Target, a DUF4178 domain-containing protein from Micromonosporaceae: MDMLIGCRLAAVTRLAWHWPGDPVDLTTGPVHLVVDDGRGLLFDGRSDWSLTIVPTDPGDEGWRSAYDYGYDGGRWVGRDASGEEPFASVIAGVLSGWNPEHDEVGQLVGGTLHVGDRAVRLGLWEGEVISYAAGRG

Starting nanobody, numbered sequentially along its chain: QVQLQESGGGLVQAGGSLRLSCAASGYTGIFYYMGWYRQAPGKEREFVAAINFLGYITYADSVKGRFTISRDNAKNTVYLQMNSLKPEDTAVYYCAARRSSYEPLAYWGQGTQVTVSS

Folding the sequences together gives this model.
Amino acid sequence: MDMLIGCRLAAVTRLAWHWPGDPVDLTTGPVHLVVDDGRGLLFDGRSDWSLTIVPTDPGDEGWRSAYDYGYDGGRWVGRDASGEEPFASVIAGVLSGWNPEHDEVGQLVGGTLHVGDRAVRLGLWEGEVISYAAGRG
Amino acid sequence: QVQLQESGGGLVQAGGSLRLSCAASGYTGIFYYMGWYRQAPGKEREFVAAINFLGYITYADSVKGRFTISRDNAKNTVYLQMNSLKPEDTAVYYCAARRSSYEPLAYWGQGTQVTVSS
């Protein structure tokens, strides 16, 4: 969201679907970014494999309620991902840009978040949000 | 029909090494997740190591630094290199996979015995 450009990235929360007895997958699932004044962005996939980006207000955790359910022993697990790659390398950096990616029919399917002189790419794999460090520059 | 086949188990002295392989057949896609689990007599099956479709790797604390998981997507095969083996590593080792994050582990191999002697 352009309104967050110039703010410092303060925290990243990641959600993952988890089956008991297995490790939590740290690389897929919704991503919630929070900047230093408490505003956030929630990145999630739709059933049509497009990316949604939903702003969240400072102090409002209501976005979590969409993930407050389980099925057949599995459930969503949230965690602080600020110390995990790719986000650890960009925490406390200033958001400097967002470059969206669209597929051939014009649907949003990802983008590159620029934080200082570093970047994180967000994308989708079969409707699930994936993330990885982008090249410098 | 999807099948997982483990190989490479056996008897080894403590401090030794073994390399396990798990080959998948009957599936032409990339599994979301492939992992190794083990079960010693009288104990519950426990997680050992896993790799997801992006190459993200997770280890159980008891094997970190000693075991290495890797994969070859062209062969639909995952490997477990086990170094510095201890008697406590003795177990039947199972390969398991799921096609998606929401699917439980539906695909299991038959298991391969690893025995580590003192």

All structures and binding effects described here are computed, and none of the nanobodies has been made or assayed.

## Mutant 1

Arg98Pro and Tyr102Asp, both in CDR3 of the starting nanobody, are predicted to impair binding. In the parent, Arg98 lies against target Trp19 and forms a salt bridge with target Asp22, while Tyr102 contacts target Trp17 and Trp76. The mutant cannot be placed reliably, but losing the positive charge and the aromatic ring plausibly weakens both sites.

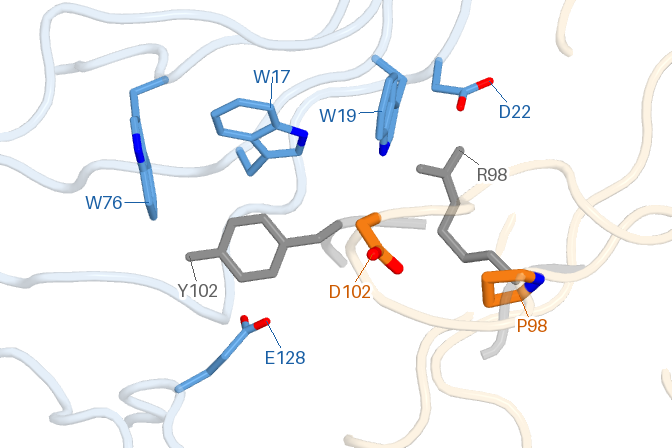
Arg98Pro and Tyr102Asp are overlaid on the parent's pose, with old side chains gray, new ones orange and target residues, including Trp17, Trp19, Asp22 and Trp76, blue. These views use one predicted model apiece and draw its polar contacts as dashes; some don't hold up in repeat predictions, and the text doesn't count them.

## Mutant 2

With Tyr33Ser in CDR1 and Leu54Trp in CDR2, predicted affinity is lower. The parent's Tyr33 only grazes target Asp22 and Pro23, whereas Leu54 makes a hydrophobic contact with target Ile130. Tryptophan may be too bulky there, although no dependable model of the mutant complex is available to show it.

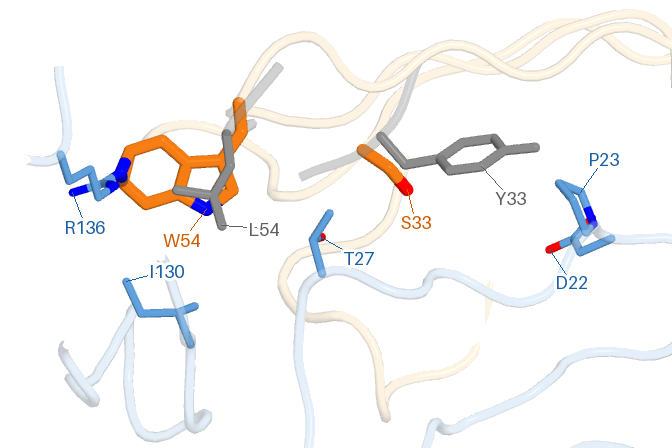
Tyr33Ser and Leu54Trp are shown with target Asp22, Pro23, Thr27 and Ile130.

## Mutant 3

Leu54Tyr, paired with Arg99His in CDR3, is expected to reduce affinity. The pair replaces the leucine that meets target Ile130 and an arginine in marginal contact with target Trp125. The new contacts are uncertain. Both aromatic replacements at position 54 fare worse, suggesting a preference for leucine, but neither is tested alone.

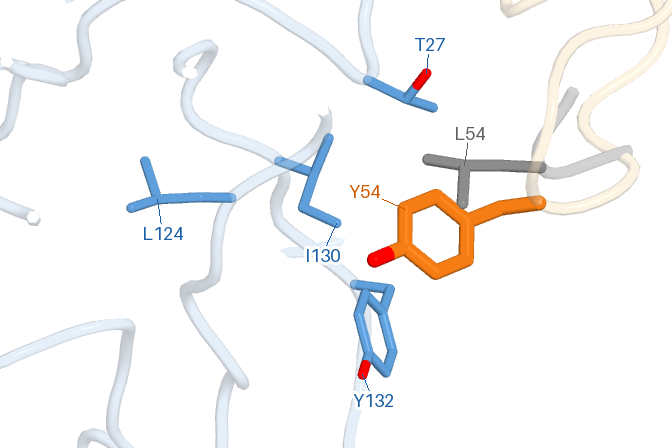
Leu54Tyr is shown with target Thr27, Leu124, Ile130 and Tyr132.

## Mutant 4

When CDR3 carries Glu103Asp and Pro104Gly, predicted affinity falls. The parent holds target Trp19 through a backbone hydrogen bond from Glu103 and contact with the Pro104 ring. The mutant has no well-defined binding mode; glycine may both remove that contact and loosen the loop.

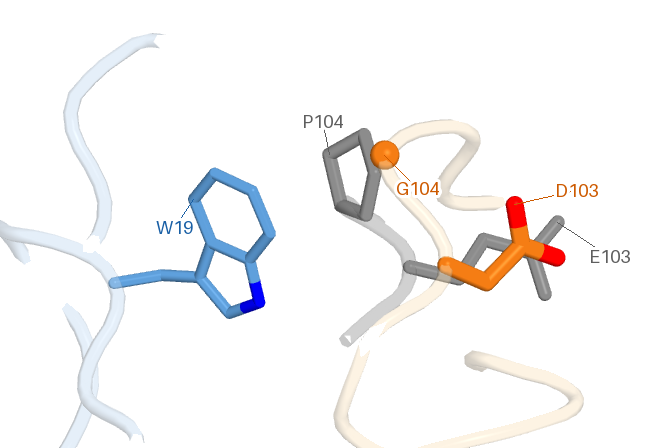
Glu103Asp and Pro104Gly are overlaid on the parent's pose beside target Trp19.

## Mutant 5

The CDR3 mutations Arg99Phe and Tyr102Thr are predicted to improve binding, and this mutant becomes the parent. Phe99, like the arginine, only brushes target Trp125. Thr102 keeps the contacts with target Trp17 and Trp76 and adds a backbone hydrogen bond to target Tyr71.

Elsewhere, nanobody Tyr32 gains contact with target Glu128, Ser101 gains a backbone hydrogen bond to the same residue, and framework Tyr37 settles against target Asp22. A smaller residue at 102 may let the loop seat better, although either mutation could be responsible.

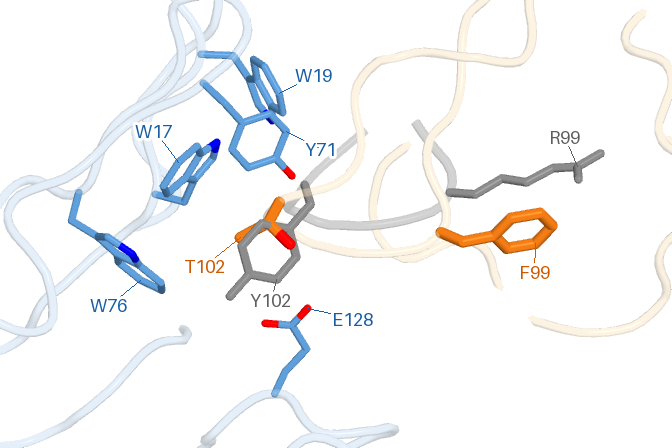
Arg99Phe and Tyr102Thr are shown with target Trp17, Trp19, Tyr71, Trp76 and Glu128.

## Mutant 6

Combining Asn52Thr in CDR2 with Leu105Pro in CDR3 gives a much lower predicted affinity. The parent's Asn52 hydrogen bonds to target Asp25 and Thr27, while Leu105 scarcely reaches target Asp22. The mutant's placement is unresolved. Threonine may be too short to reproduce the amide's bonds, and proline may distort the loop.

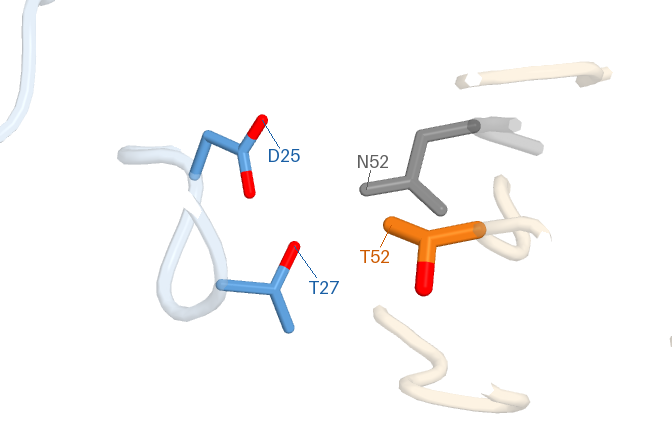
Asn52Thr is shown with target Asp25 and Thr27.

## Mutant 7

Phe99Leu and Leu105Arg, both in CDR3, are expected to reduce affinity greatly. In the parent these positions make only glancing contact with target Trp125 and Asp22, respectively, and the mutant yields no reliable complex. The contacts do not explain so large a loss.

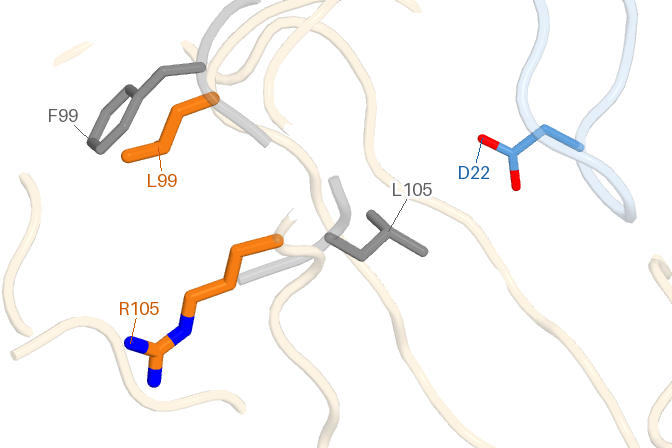
Phe99Leu and Leu105Arg are shown with target Asp22.

## Mutant 8

With Ile30Leu in CDR1 and Thr102Lys in CDR3, predicted affinity rises, and both mutations are carried forward. Position 30 remains at the fringe of target Trp125. Lys102 retains the threonine's interactions, adds contact with target Tyr71 and hydrogen bonds to target Tyr69. Nanobody Leu54 and Tyr56 also gain contact with target Ile130 and Asp25, respectively.

Lysine plausibly suits this aromatic patch because its long hydrocarbon stem can lie along the rings while its amine reaches a polar partner. Its effect is not separated from that of Leu30.

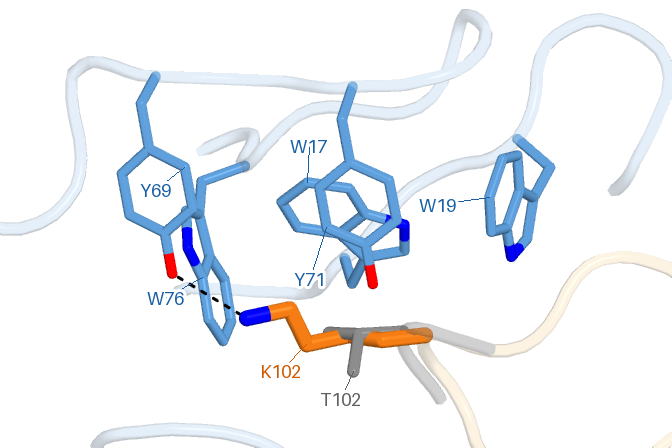
Thr102Lys is shown with target Trp17, Tyr69, Tyr71 and Trp76.

## Mutant 9

Leu30Phe and Lys102Asn are predicted to impair binding severely. No trustworthy structure emerges, but asparagine probably lacks the reach and nonpolar surface with which Lys102 engages target Trp17, Tyr69, Tyr71 and Trp76. The larger residue at position 30, near target Trp125, may also contribute.

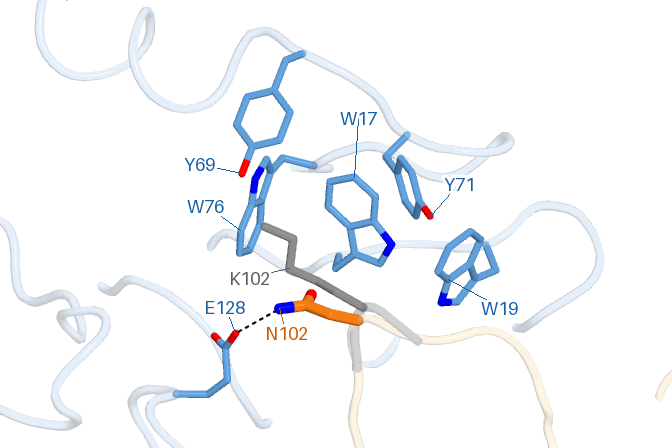
Lys102Asn is shown with target Trp17, Tyr69, Tyr71 and Trp76.

## Mutant 10

For Tyr56His in CDR2 with Leu105Lys in CDR3, predicted affinity is far lower. Tyr56 lies along target Asp25, Leu26 and Thr27, whereas the smaller histidine retains only Thr27. Lys105 makes no persistent contact, where leucine skims target Asp22. Nanobody Leu54 also loses target Ile130. A new hydrogen bond from nanobody Tyr33 to target Asp22 appears insufficient to offset the reduced CDR2 packing.

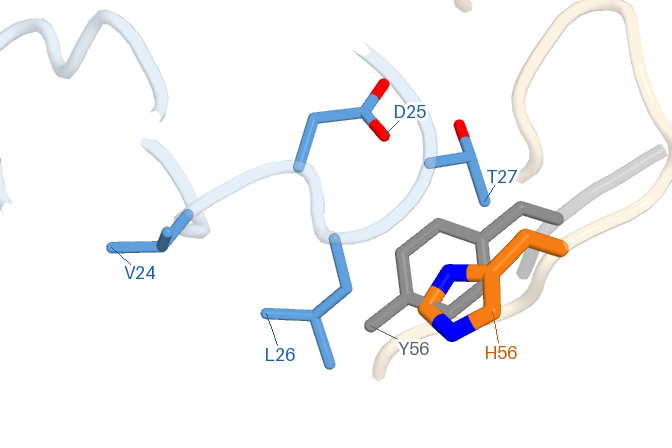
Tyr56His is shown with target Val24, Asp25, Leu26 and Thr27.

## Mutant 11

When Arg98Thr and Leu105Val enter CDR3, predicted affinity falls sharply. The mutant's orientation is uncertain, but a short, neutral threonine cannot replace the salt bridge to target Asp22 and probably covers less of target Trp19. Leu105 has little direct contact, yet every mutant that replaces it fares much worse, so the loss cannot be assigned to position 98 alone.

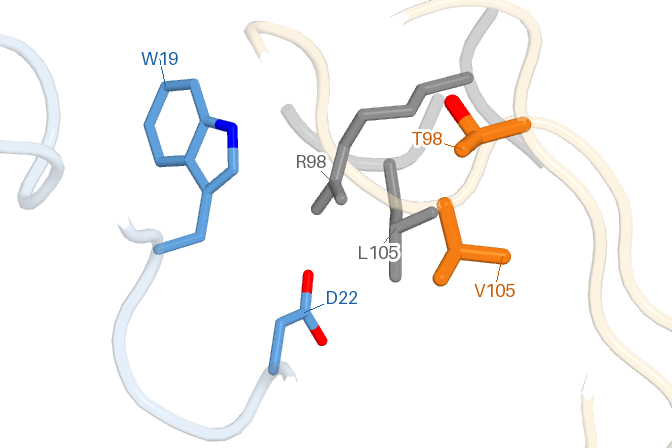
Arg98Thr and Leu105Val are shown with target Trp19 and Asp22.

## Mutant 12

Leu30Gly in CDR1 and Phe53Leu in CDR2 are expected to reduce affinity substantially. The parent's Phe53 spans target Thr28, Trp125 and Ile130, a largely nonpolar surface that leucine may cover less well. Glycine removes a faint contact with Trp125 and may make CDR1 more flexible. Without a reliable model of the mutant, both explanations remain tentative.

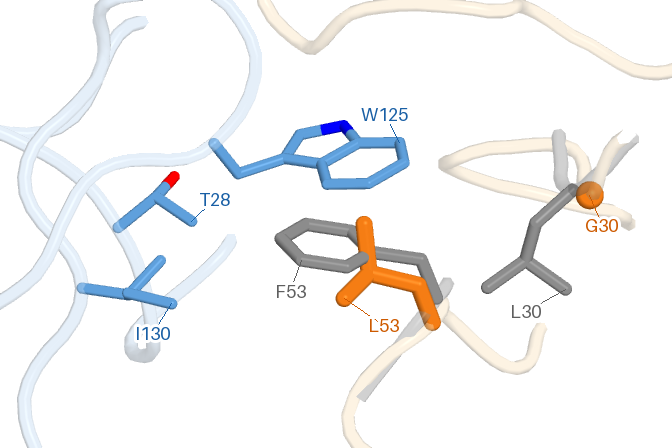
Leu30Gly and Phe53Leu are shown with target Thr28, Trp125 and Ile130.

## Mutant 13

The adjacent CDR3 mutations Ser101Met and Lys102Leu lower predicted affinity markedly. Met101 keeps the backbone hydrogen bond to target Trp19 and touches target Trp17, Thr28, Trp76 and Glu128, but loses the serine's hydrogen bond to Glu128. Leu102 retains only the contact with target Trp17 and the backbone bond to target Tyr71. Nanobody Phe53 and Tyr56 also lose target Thr28 and Asp25, respectively. Hydrophobic bulk thus seems a poor substitute for the polar groups here.

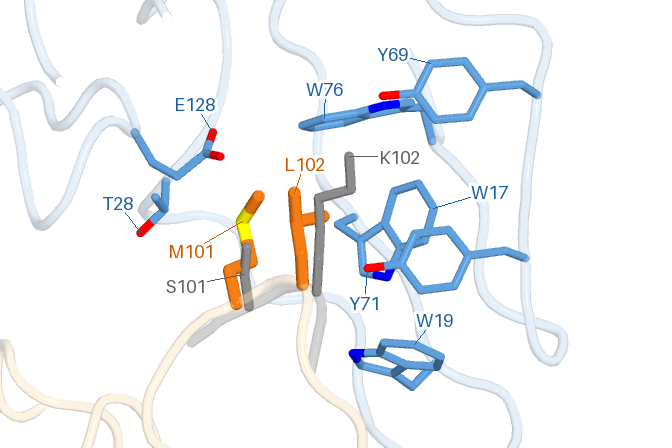
Ser101Met and Lys102Leu are shown with target Trp17, Trp19, Tyr69, Tyr71, Trp76 and Glu128.

## Mutant 14

Gly55Asp in CDR2 and Glu103Asp in CDR3 are expected to enhance affinity, making this mutant the parent. Position 55 has no stable target contact before or after, and Asp103 preserves the backbone hydrogen bond to target Trp19. Nanobody Ser101 regains a backbone bond to target Glu128 that is lost in mutant 8. This may reflect a small loop adjustment, since the mutated residues' own contacts do not explain the gain. The tolerance of Asp103 here also points toward Pro104Gly as the liability in mutant 4.

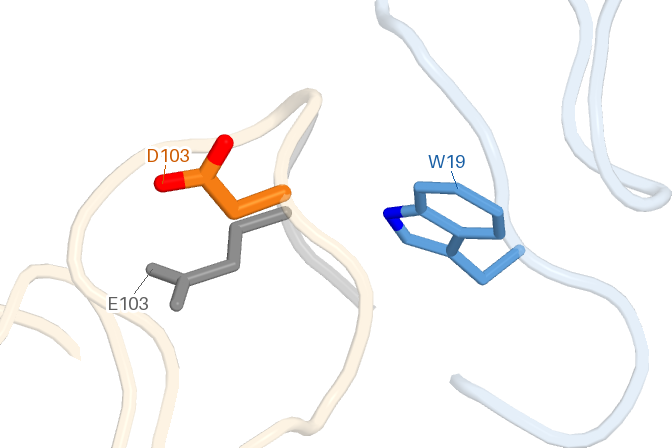
Glu103Asp is shown with target Trp19.

## Mutant 15

Leu30Ile and Lys102Tyr restore two starting residues, and predicted affinity falls steeply. Position 30 still only grazes target Trp125. Tyr102 contacts target Trp17, Trp76 and Glu128 but loses all of the lysine's interactions with target Tyr69 and Tyr71, while nanobody Tyr32 loses contact with Glu128. The result supports the inference that engaging the two target tyrosines matters.

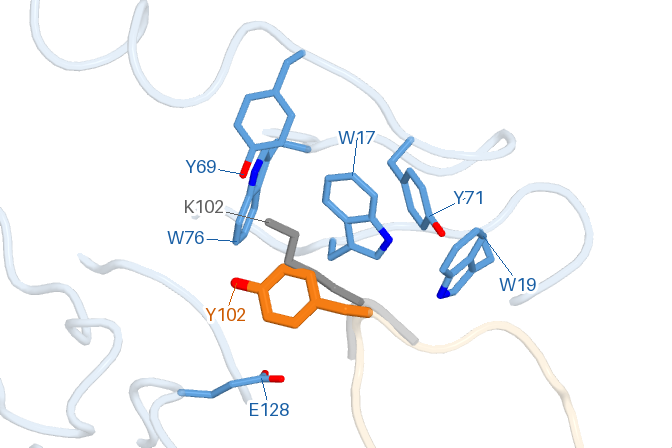
Lys102Tyr is shown with target Trp17, Tyr69, Tyr71, Trp76 and Glu128.

## Mutant 16

Lys102Tyr together with Asp103Gly is predicted to impair binding greatly. The complex cannot be modelled with confidence. Tyrosine probably again forfeits the bonds to target Tyr69 and Tyr71, and glycine may loosen the backbone through which Asp103 holds target Trp19.

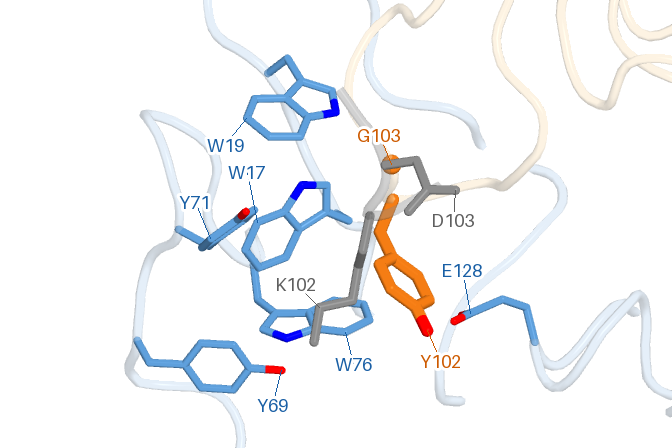
Lys102Tyr and Asp103Gly are shown with target Trp17, Trp19, Tyr69, Tyr71 and Trp76.

## Final design

Mutant 14 is the best design overall, carrying Ile30Leu, Gly55Asp, Arg99Phe, Tyr102Lys and Glu103Asp relative to the start. Its predicted affinity is much higher than that of the starting nanobody, and its interface is modelled with moderate confidence.

Final sequence: QVQLQESGGGLVQAGGSLRLSCAASGYTGLFYYMGWYRQAPGKEREFVAAINFLDYITYADSVKGRFTISRDNAKNTVYLQMNSLKPEDTAVYYCAARFSSKDPLAYWGQGTQVTVSS

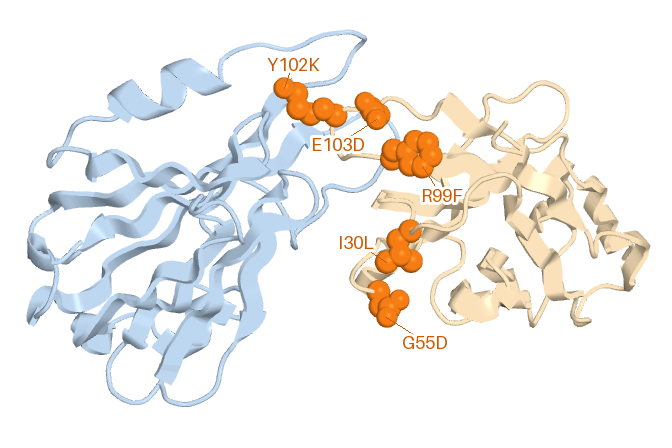
The final complex shows the target in pale blue and the nanobody in pale orange, with side chains that differ from the start as orange spheres.

## What the predictions favor

Because every mutant carries two mutations, preferences at single positions are inferred. In CDR3, the predictions favor a long side chain with a polar tip at 102, where lysine lies against target Trp17, Tyr71 and Trp76 and bonds to target Tyr69. They also favor a small hydrogen-bonding Ser101 for target Glu128 and a cationic Arg98 for target Asp22. Target Trp19 is held by Arg98, Pro104 and backbone bonds from positions 101 and 103.

In CDR2, the favored residues are the amide of Asn52 for target Asp25 and Thr27, the aromatic Phe53 for target Thr28, Trp125 and Ile130, the aliphatic Leu54 for Ile130, and the broad ring of Tyr56 along target residues 25 to 27. Nanobody Tyr32, Tyr37, Phe47 and Thr58 complete the interface, but their tolerance for mutation is untested.

The predictions argue against shrinking the CDR2 aromatics, enlarging Leu54, removing the charge at 98, making 101 and 102 purely hydrophobic, or introducing glycine or proline into the loops. They also favor retaining Leu105, despite its minimal contact with the target.